Designing a minibinder against malonic semialdehyde reductase RutE

How does a small protein grip a surface where acidic and basic side chains sit side by side, near an exposed aromatic ring and a loop whose backbone could just as well bond to water? This site on RutE, a malonic semialdehyde reductase from Bacillota, poses that problem for a 64-residue minibinder that meets it with two helices. All structures and binding outcomes here are computed predictions, not laboratory measurements.

Target sequence: MRRFEFDIMPEIKERWSPRSFSNEKISLDDVKALIEAARYAPSCYNEQPWRFIVAYNYKELELVRSILVEQNRIWADNAPVLLVILSKKFFENGKENPWHMFDAGTAWGYLSLEAQRRGLITHAMGGFKRKEAMDRLNISDDYEIAVVVAIGKMGDKEKLPEELKKRENPGERKDVKDLIYNI

Starting binder: SRIAELRRMIAGYERQMAPIKIEYRAADKEGSKAAKKRMDELAEEFDRVWDLLNEAQAELKALQ

Folding the sequences together gives this model.
Amino acid sequence: MRRFEFDIMPEIKERWSPRSFSNEKISLDDVKALIEAARYAPSCYNEQPWRFIVAYNYKELELVRSILVEQNRIWADNAPVLLVILSKKFFENGKENPWHMFDAGTAWGYLSLEAQRRGLITHAMGGFKRKEAMDRLNISDDYEIAVVVAIGKMGDKEKLPEELKKRENPGERKDVKDLIYNI
Amino acid sequence: SRIAELRRMIAGYERQMAPIKIEYRAADKEGSKAAKKRMDELAEEFDRVWDLLNEAQAELKALQ
Repeated sequence: MRRFEFDIMPEIKERWSPRSFSNEKISLDDVKALIEAARYAPSCYNEQPWRFIVAYNYKELELVRSILVEQNRIWADNAPVLLVILSKKFFENGKENPWHMFDAGTAWGYLSLEAQRRGLITHAMGGFKRKEAMDRLNISDDYEIAVVVAIGKMGDKEKLPEELKKRENPGERKDVKDLIYNI
Repeated sequence: SRIAELRRMIAGYERQMAPIKIEYRAADKEGSKAAKKRMDELAEEFDRVWDLLNEAQAELKALQ
């Protein structure tokens, strides 16, 4: 059971990263609404470097599933939506944007909270075959892949392999005092 | 009963979808022009059955 030191938004208290996905479809409008939330994230110079590949139909889903590492594929294969979050590496003037991944992370954060508010679950993955993903998804070198996000409704955790079922819990958090960097 | 009928339909749709996934992934590995055409056909069939599954699931949920 999670311990909260301070009162915070209900969605932040409730959100976690389940692996148990229902095969129930979610509407494309729901996915677009999550992107609506994401696009209102702040970004450096309002550059809005985030881009989204939406895998929604079977062909799209199988393509994105193929670039996941096996440890993620065994559960993310069940998600009805996979979202690839890209981040544009350069400002419009051609200079490198050192904040592009920070801003993509902010957009992910907003997306995940809106999903929670809508009764949806999300799970962001760093375990994908980056070089193969760039090739198979036709991603220009102007972009970097931040994460792959599984999106859907909660399913039955009893259907997970036993080793994953044991881990199907909200994670604990370090104490606030331990997160403050003393100077 | 309608609940029993819906449960049978759902199980049937799920049984139809599993072999489609297996054949799709085998065709993807093969990579021939004929295999790619077959993949398109399999994906369309999967999506059609998946829609039927979700319709039945929604009706079952409404009755419970």

Each variant is made from the working design, the best so far, and compared with it. Swaps always refer to the binder.

1. In binder helix 1, R25 forms salt bridges with target E62 and D77; in helix 2, A43 rests on target K59 and Q57 hydrogen-bonds to target N23. Do R25Y, A43H and Q57K hurt predicted binding? Yes, severely. The variant cannot be placed on the target with confidence. Losing the arginine's charge is one possible cause, though the three swaps cannot be judged separately.

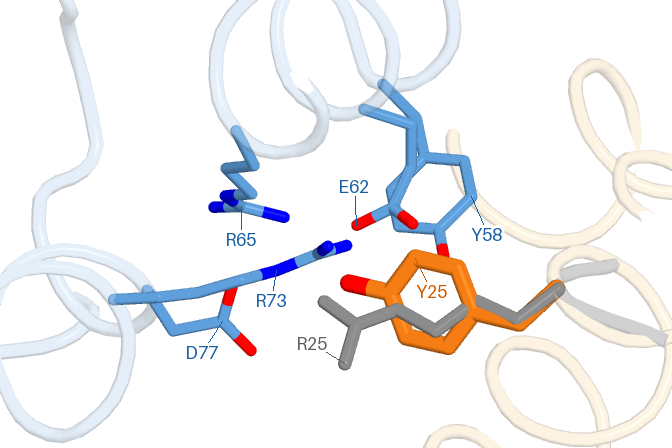
R25Y overlaid on the earlier pose, with the old side chain gray, the new one orange and target Y58, E62, R65, R73 and D77 blue. Throughout, dashed lines are the polar contacts of just the one model drawn; some don't hold up in repeat predictions, and the text doesn't count them.

2. In helix 2, F46 lies against target Y58, while W50 bonds to the backbone of target N23 and touches target K25, L61 and P80. Should F46H and W50Y be avoided? No, they boost predicted binding, and both enter the working design. H46 still meets target Y58, although binder K21 and D47 stop leaning on that ring. Y50 gives up target L61 and P80 but bonds to the backbone of both N23 and K25. A hydroxyl can both donate and accept hydrogen bonds, which may suit this loop, but H46 could share the credit.

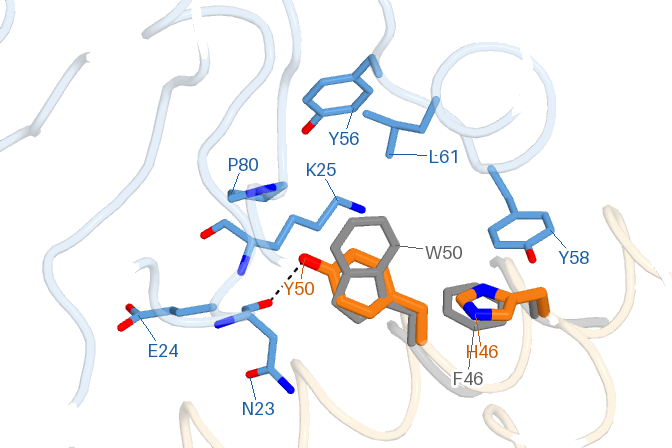
W50Y and F46H with target N23, K25, Y58, L61 and P80.

3. Binder R25 pairs with target E62 and D77, and L53 in helix 2 grazes target N23. Would you expect R25S and L53V to push predicted affinity up or down? Down, by a lot. Neither new residue holds a contact, and binder Y50 loses its bond to the target K25 backbone. Both side chains are probably too short, and serine also lacks a charge.

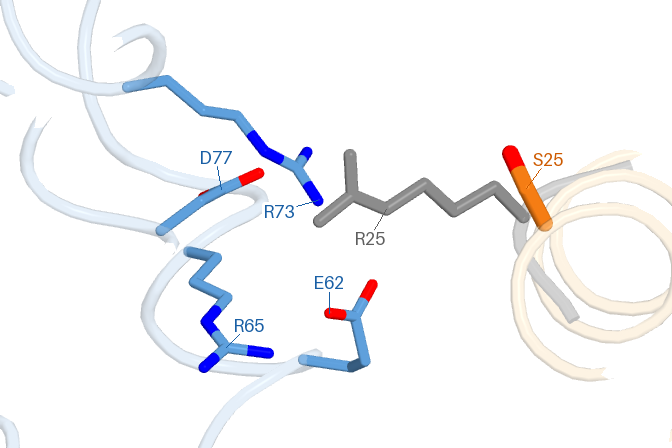
R25S with target E62, R65, R73 and D77.

4. P19 in helix 1 and V49 in helix 2 have no lasting contact with the target, while Q57 hydrogen-bonds to target N23. Do P19R, V49I and Q57L hurt predicted binding? No, they help, and all three are carried forward. Binder L57 and L53 now press against target N23, and binder N54 adds a bond to that residue's backbone and a contact with target E24. A closer fit along the loop may explain the gain. R19 and I49 stay out of the interface, but removing a proline could also steady helix 1.

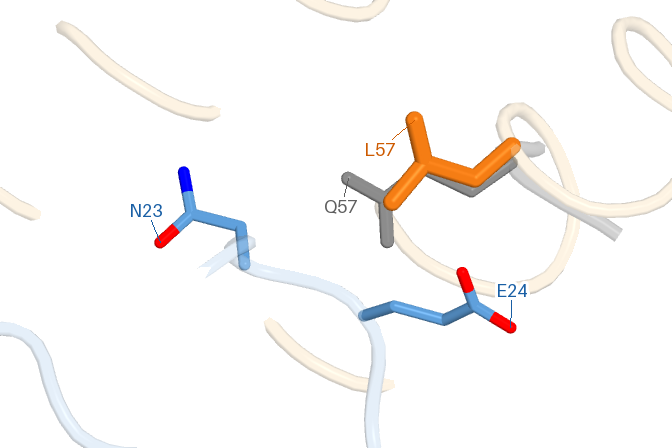
Q57L with target N23 and E24.

5. Y24 in helix 1 lies against target Y58 and E62, next to the salt bridges of binder R25. Should Y24I and R25I be avoided? Yes, predicted binding drops sharply. I24 keeps only target Y58, and I25 finds no partner. The salt bridges from binder K21 to target D77 and from binder D28 to target R136 also vanish, suggesting that hydrocarbon side chains anchor this helix poorly on a charged patch.

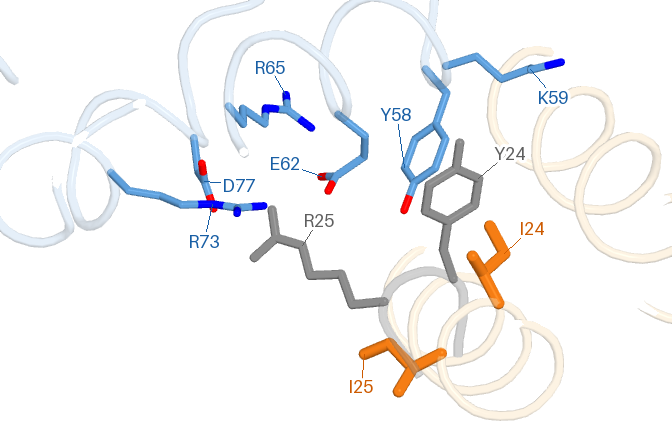
R25I and Y24I with target Y58, E62, R65, R73 and D77.

6. Binder Y24 and R25 both meet target E62, with Y24 also reaching target Y58 and R25 target D77. Which way do you think Y24V and R25Q move predicted affinity? Far down. V24 touches only target Y58, and Q25 holds nothing. Binder D28 parts from target R136, as does binder L57 from target N23. Glutamine's polarity may be no substitute for a charge, though the missing ring could matter as much.

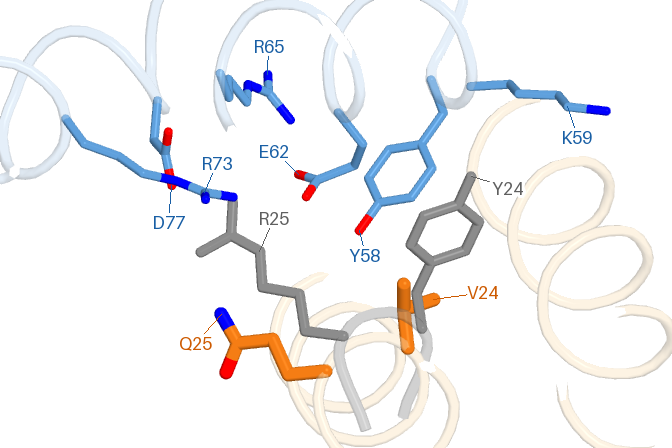
R25Q and Y24V with target Y58, E62, R65, R73 and D77.

7. I20 in helix 1 brushes target Y58. In helix 2, L53 rests on target N23, and N54 bonds to the backbone of target N23 and K25. Do I20E, L53A and N54I hurt predicted binding? Yes, greatly. E20 and A53 make no stable contact, I54 only skims the loop, and binder E14 and L57 both lose target N23. Isoleucine's side chain cannot form asparagine's hydrogen bonds, which likely contributes.

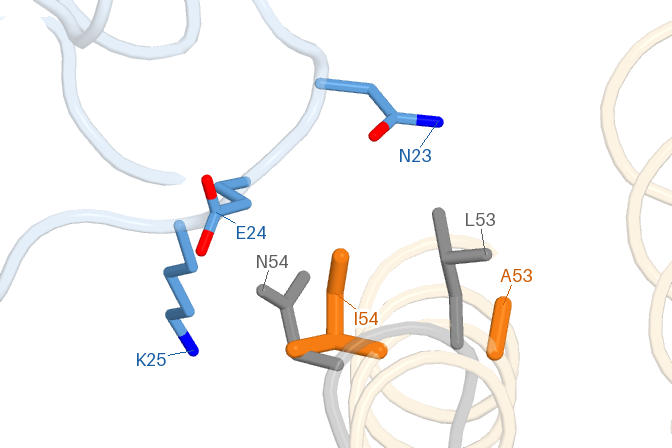
N54I and L53A with target N23, E24 and K25.

8. Binder Y24 touches target Y58 and E62, D47 in helix 2 bonds to the target Y58 backbone, and Y50 bonds to the backbone of target N23 and K25. Should Y24A, D47Y and Y50L be avoided? Yes, predicted binding falls steeply, and no reliable bound arrangement emerges. Disturbing three attachment points at once may leave too little to orient the binder.

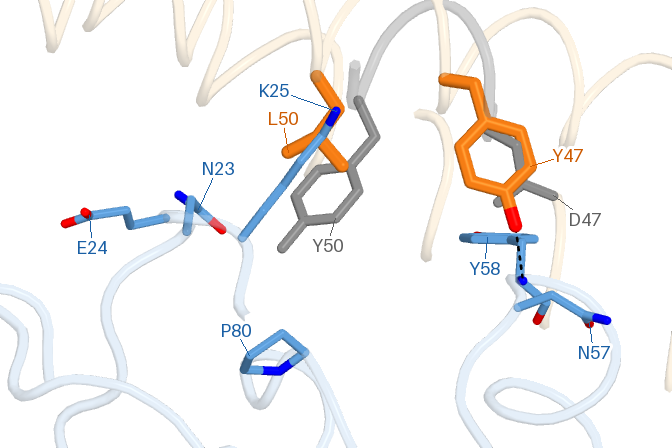
Y50L and D47Y with target N23, K25, N57, Y58 and P80.

9. E14 in helix 1 hydrogen-bonds to target N23, and R25 bridges target E62 and D77. In your opinion, do E14K and R25K raise or lower predicted affinity? They lower it. K14 keeps the bond but sits near the like charge of target K159. The lysine at binder position 25 loses both salt bridges while staying close to target R73. Arginine's longer reach and forked tip may be what spans the two acids, though repulsion at position 14 could add to the cost.

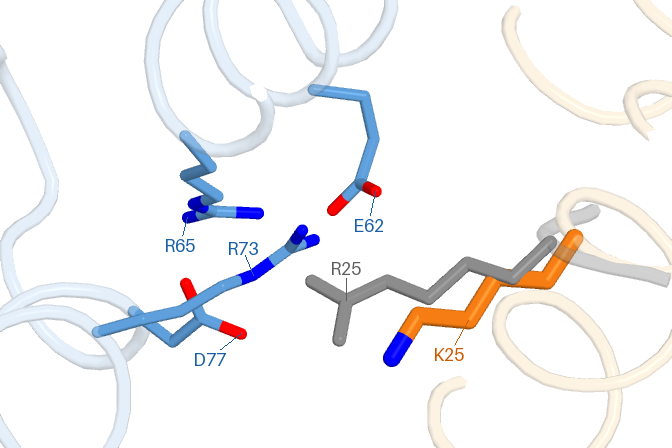
R25K with target E62, R65, R73 and D77.

10. Binder Y24 covers target Y58 and E62, and R25 pairs with target E62 and D77. Do Y24K and R25Q hurt predicted binding? Yes, badly, and the variant's position on the target is uncertain. The pair keeps its net charge, but moving that charge one residue along probably points it elsewhere, and it sacrifices the ring too.

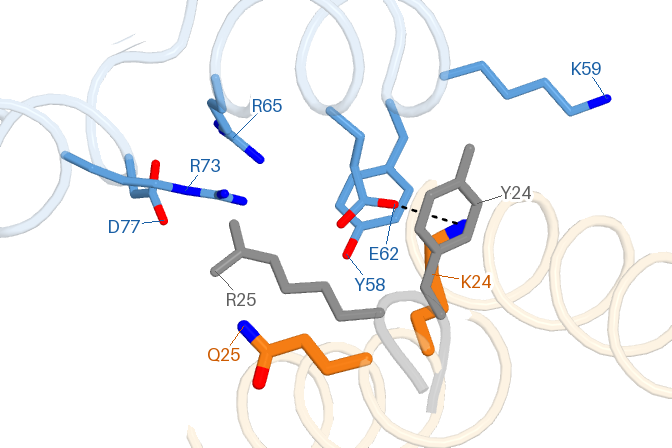
Y24K and R25Q with target Y58, K59, E62 and D77.

11. Three binder residues surround target Y58: Y24 and A43 lean on it, and D47 bonds to its backbone. Should Y24F, A43Y and D47L be avoided? Yes, predicted binding is much weaker, with no trustworthy placement to inspect. Tyrosine may crowd the space where alanine fits, and leucine cannot replace aspartate's hydrogen bond. The effect of the mild Y24F swap alone is unknown.

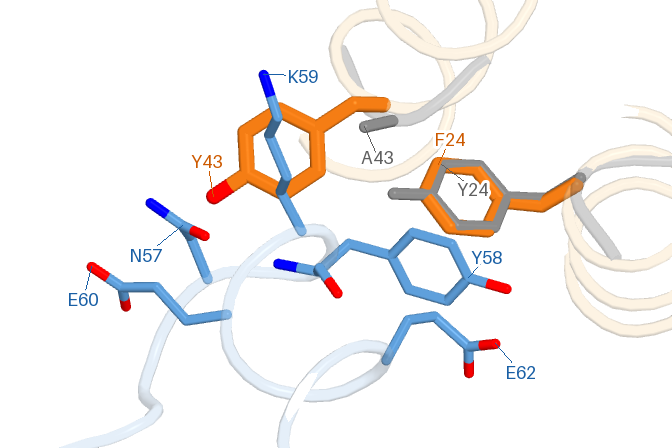
A43Y and Y24F overlaid on the earlier pose, with target Y58, K59 and E62.

12. In helix 1, K21 and D28 form salt bridges with target D77 and R136 respectively, while N54 in helix 2 bonds twice to the target loop's backbone. Would you say K21D, D28L and N54T push predicted affinity up or down? Strongly down. Both bridges disappear, and D21 bonds to target Y58 but lies near the like charge of target E62. T54 holds only target K25, whose backbone bond to binder Y50 is lost. Poorer charge matching and a looser hold on the loop probably combine.

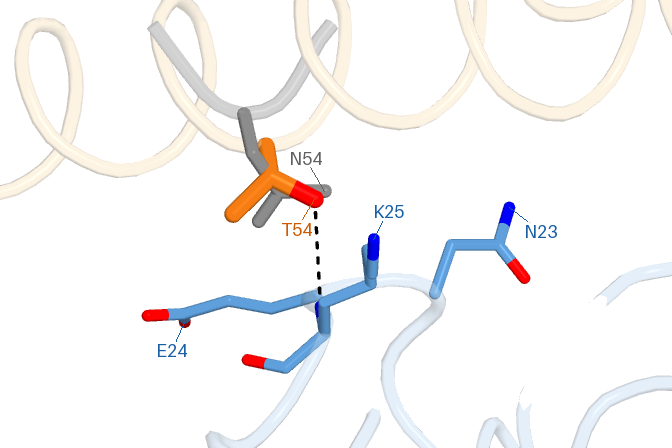
N54T with target N23, E24 and K25.

13. In helix 2, K37 has no regular partner on the target, and H46 sits against target Y58. Do K37V and H46N hurt predicted binding? No, it is essentially unchanged, and the working design stays as it is. N46 still touches target Y58, although binder L57 slips off target N23. Position 46 seems able to manage without a ring.

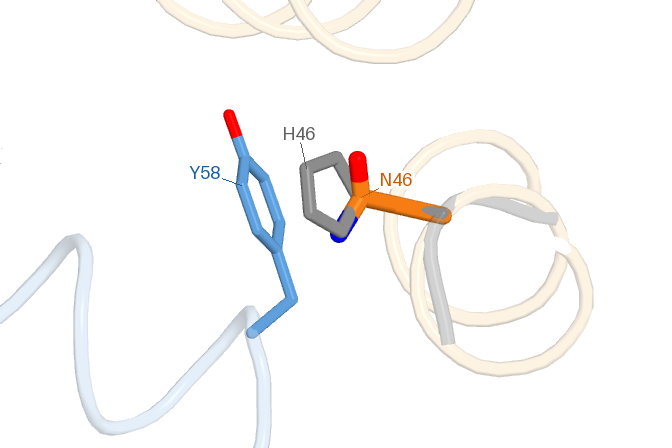
H46N with target Y58.

14. Binder R19 lies outside the interface, H46 touches target Y58, and Y50 bonds to the backbone of target N23 and K25. Should R19P, H46M and Y50W be avoided? Yes, predicted binding drops. M46 keeps target Y58, and W50 regains target L61 and P80 but lacks the K25 backbone bond. Binder E14 and N54 also lose their bonds to target N23. Hydrogen bonds may be worth more than bulk at this loop, though the restored proline could also be responsible.

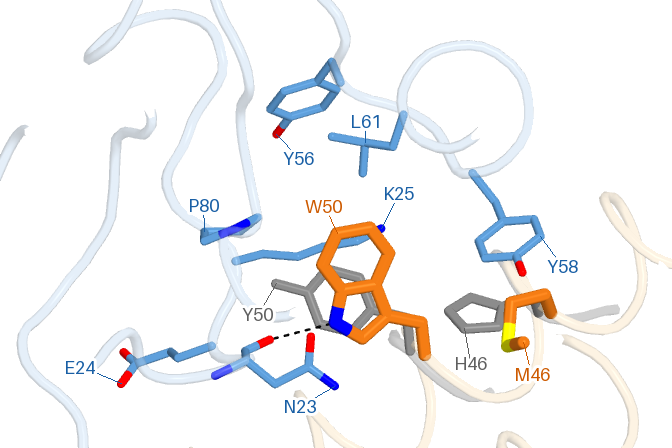
Y50W and H46M with target N23, K25, Y58, L61 and P80.

15. Binder K21 pairs with target D77, and Y50 lies along target N23 and K25, bonding to their backbone. What is your guess for predicted affinity after K21I and Y50E, up or down? Down, and steeply, with no dependable model of the complex. Glutamate might seem a natural partner for target K25, but any attraction apparently fails to repay the loss of a ring and a salt bridge.

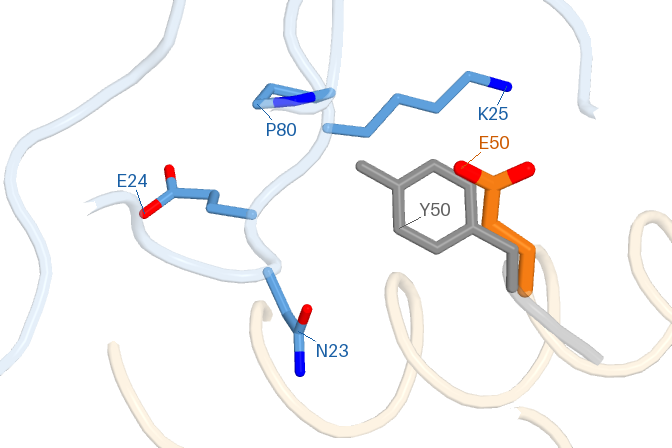
Y50E overlaid on the earlier pose, with target N23, E24, K25 and P80.

16. Binder E14 bonds to target N23, and R25 spans target E62 and D77. Do E14Q and R25S hurt predicted binding? Yes, they do. Q14 only brushes target N23, S25 has no steady partner, and binder N54 and L57 each lose a contact with target N23. Binder K21 picks up a salt bridge to target E62, perhaps partly standing in for the arginine, but also comes near the positive target R73.

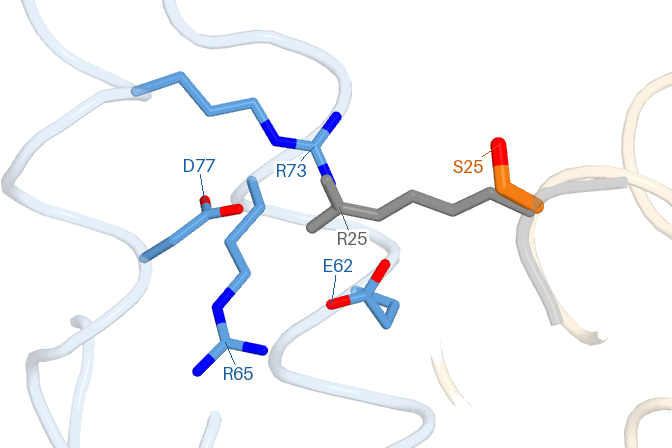
R25S with target E62, R65, R73 and D77.

The best design overall is variant 4, which adds P19R, V49I and Q57L to the F46H and W50Y of variant 2. It is predicted to bind far better than the start, and its interface is modelled with confidence.

Final binder: SRIAELRRMIAGYERQMARIKIEYRAADKEGSKAAKKRMDELAEEHDRIYDLLNEALAELKALQ

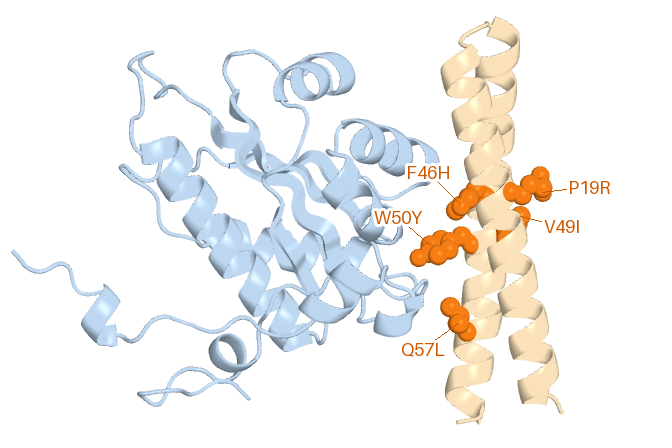
The final complex, with the target pale blue, the binder pale orange and side chains that differ from the start as orange spheres.

On binder helix 1, the predictions favor well-placed charges: R25 between target E62 and D77, K21 beside target D77, and D28 opposite target R136. Every variant that replaces R25 fares worse, even with lysine, although none changes it alone. Around target Y58 they favor the ring of binder Y24, a small A43 and the backbone bond from D47, while position 46 appears to accept histidine or asparagine.

Along the target loop from N23 to K25, they favor binder side chains that hydrogen-bond to backbone, Y50 and N54, flanked by leucines at 53 and 57. Binder E14 also bonds to target N23, and binder D40, D51 and K61 add salt bridges to target K59, K25 and E24 respectively. Judging from these combined swaps, the predictions argue against neutralizing or reversing the helix 1 interface charges, shrinking positions 24 and 53, and trading the loop's hydrogen bonds for hydrophobic bulk.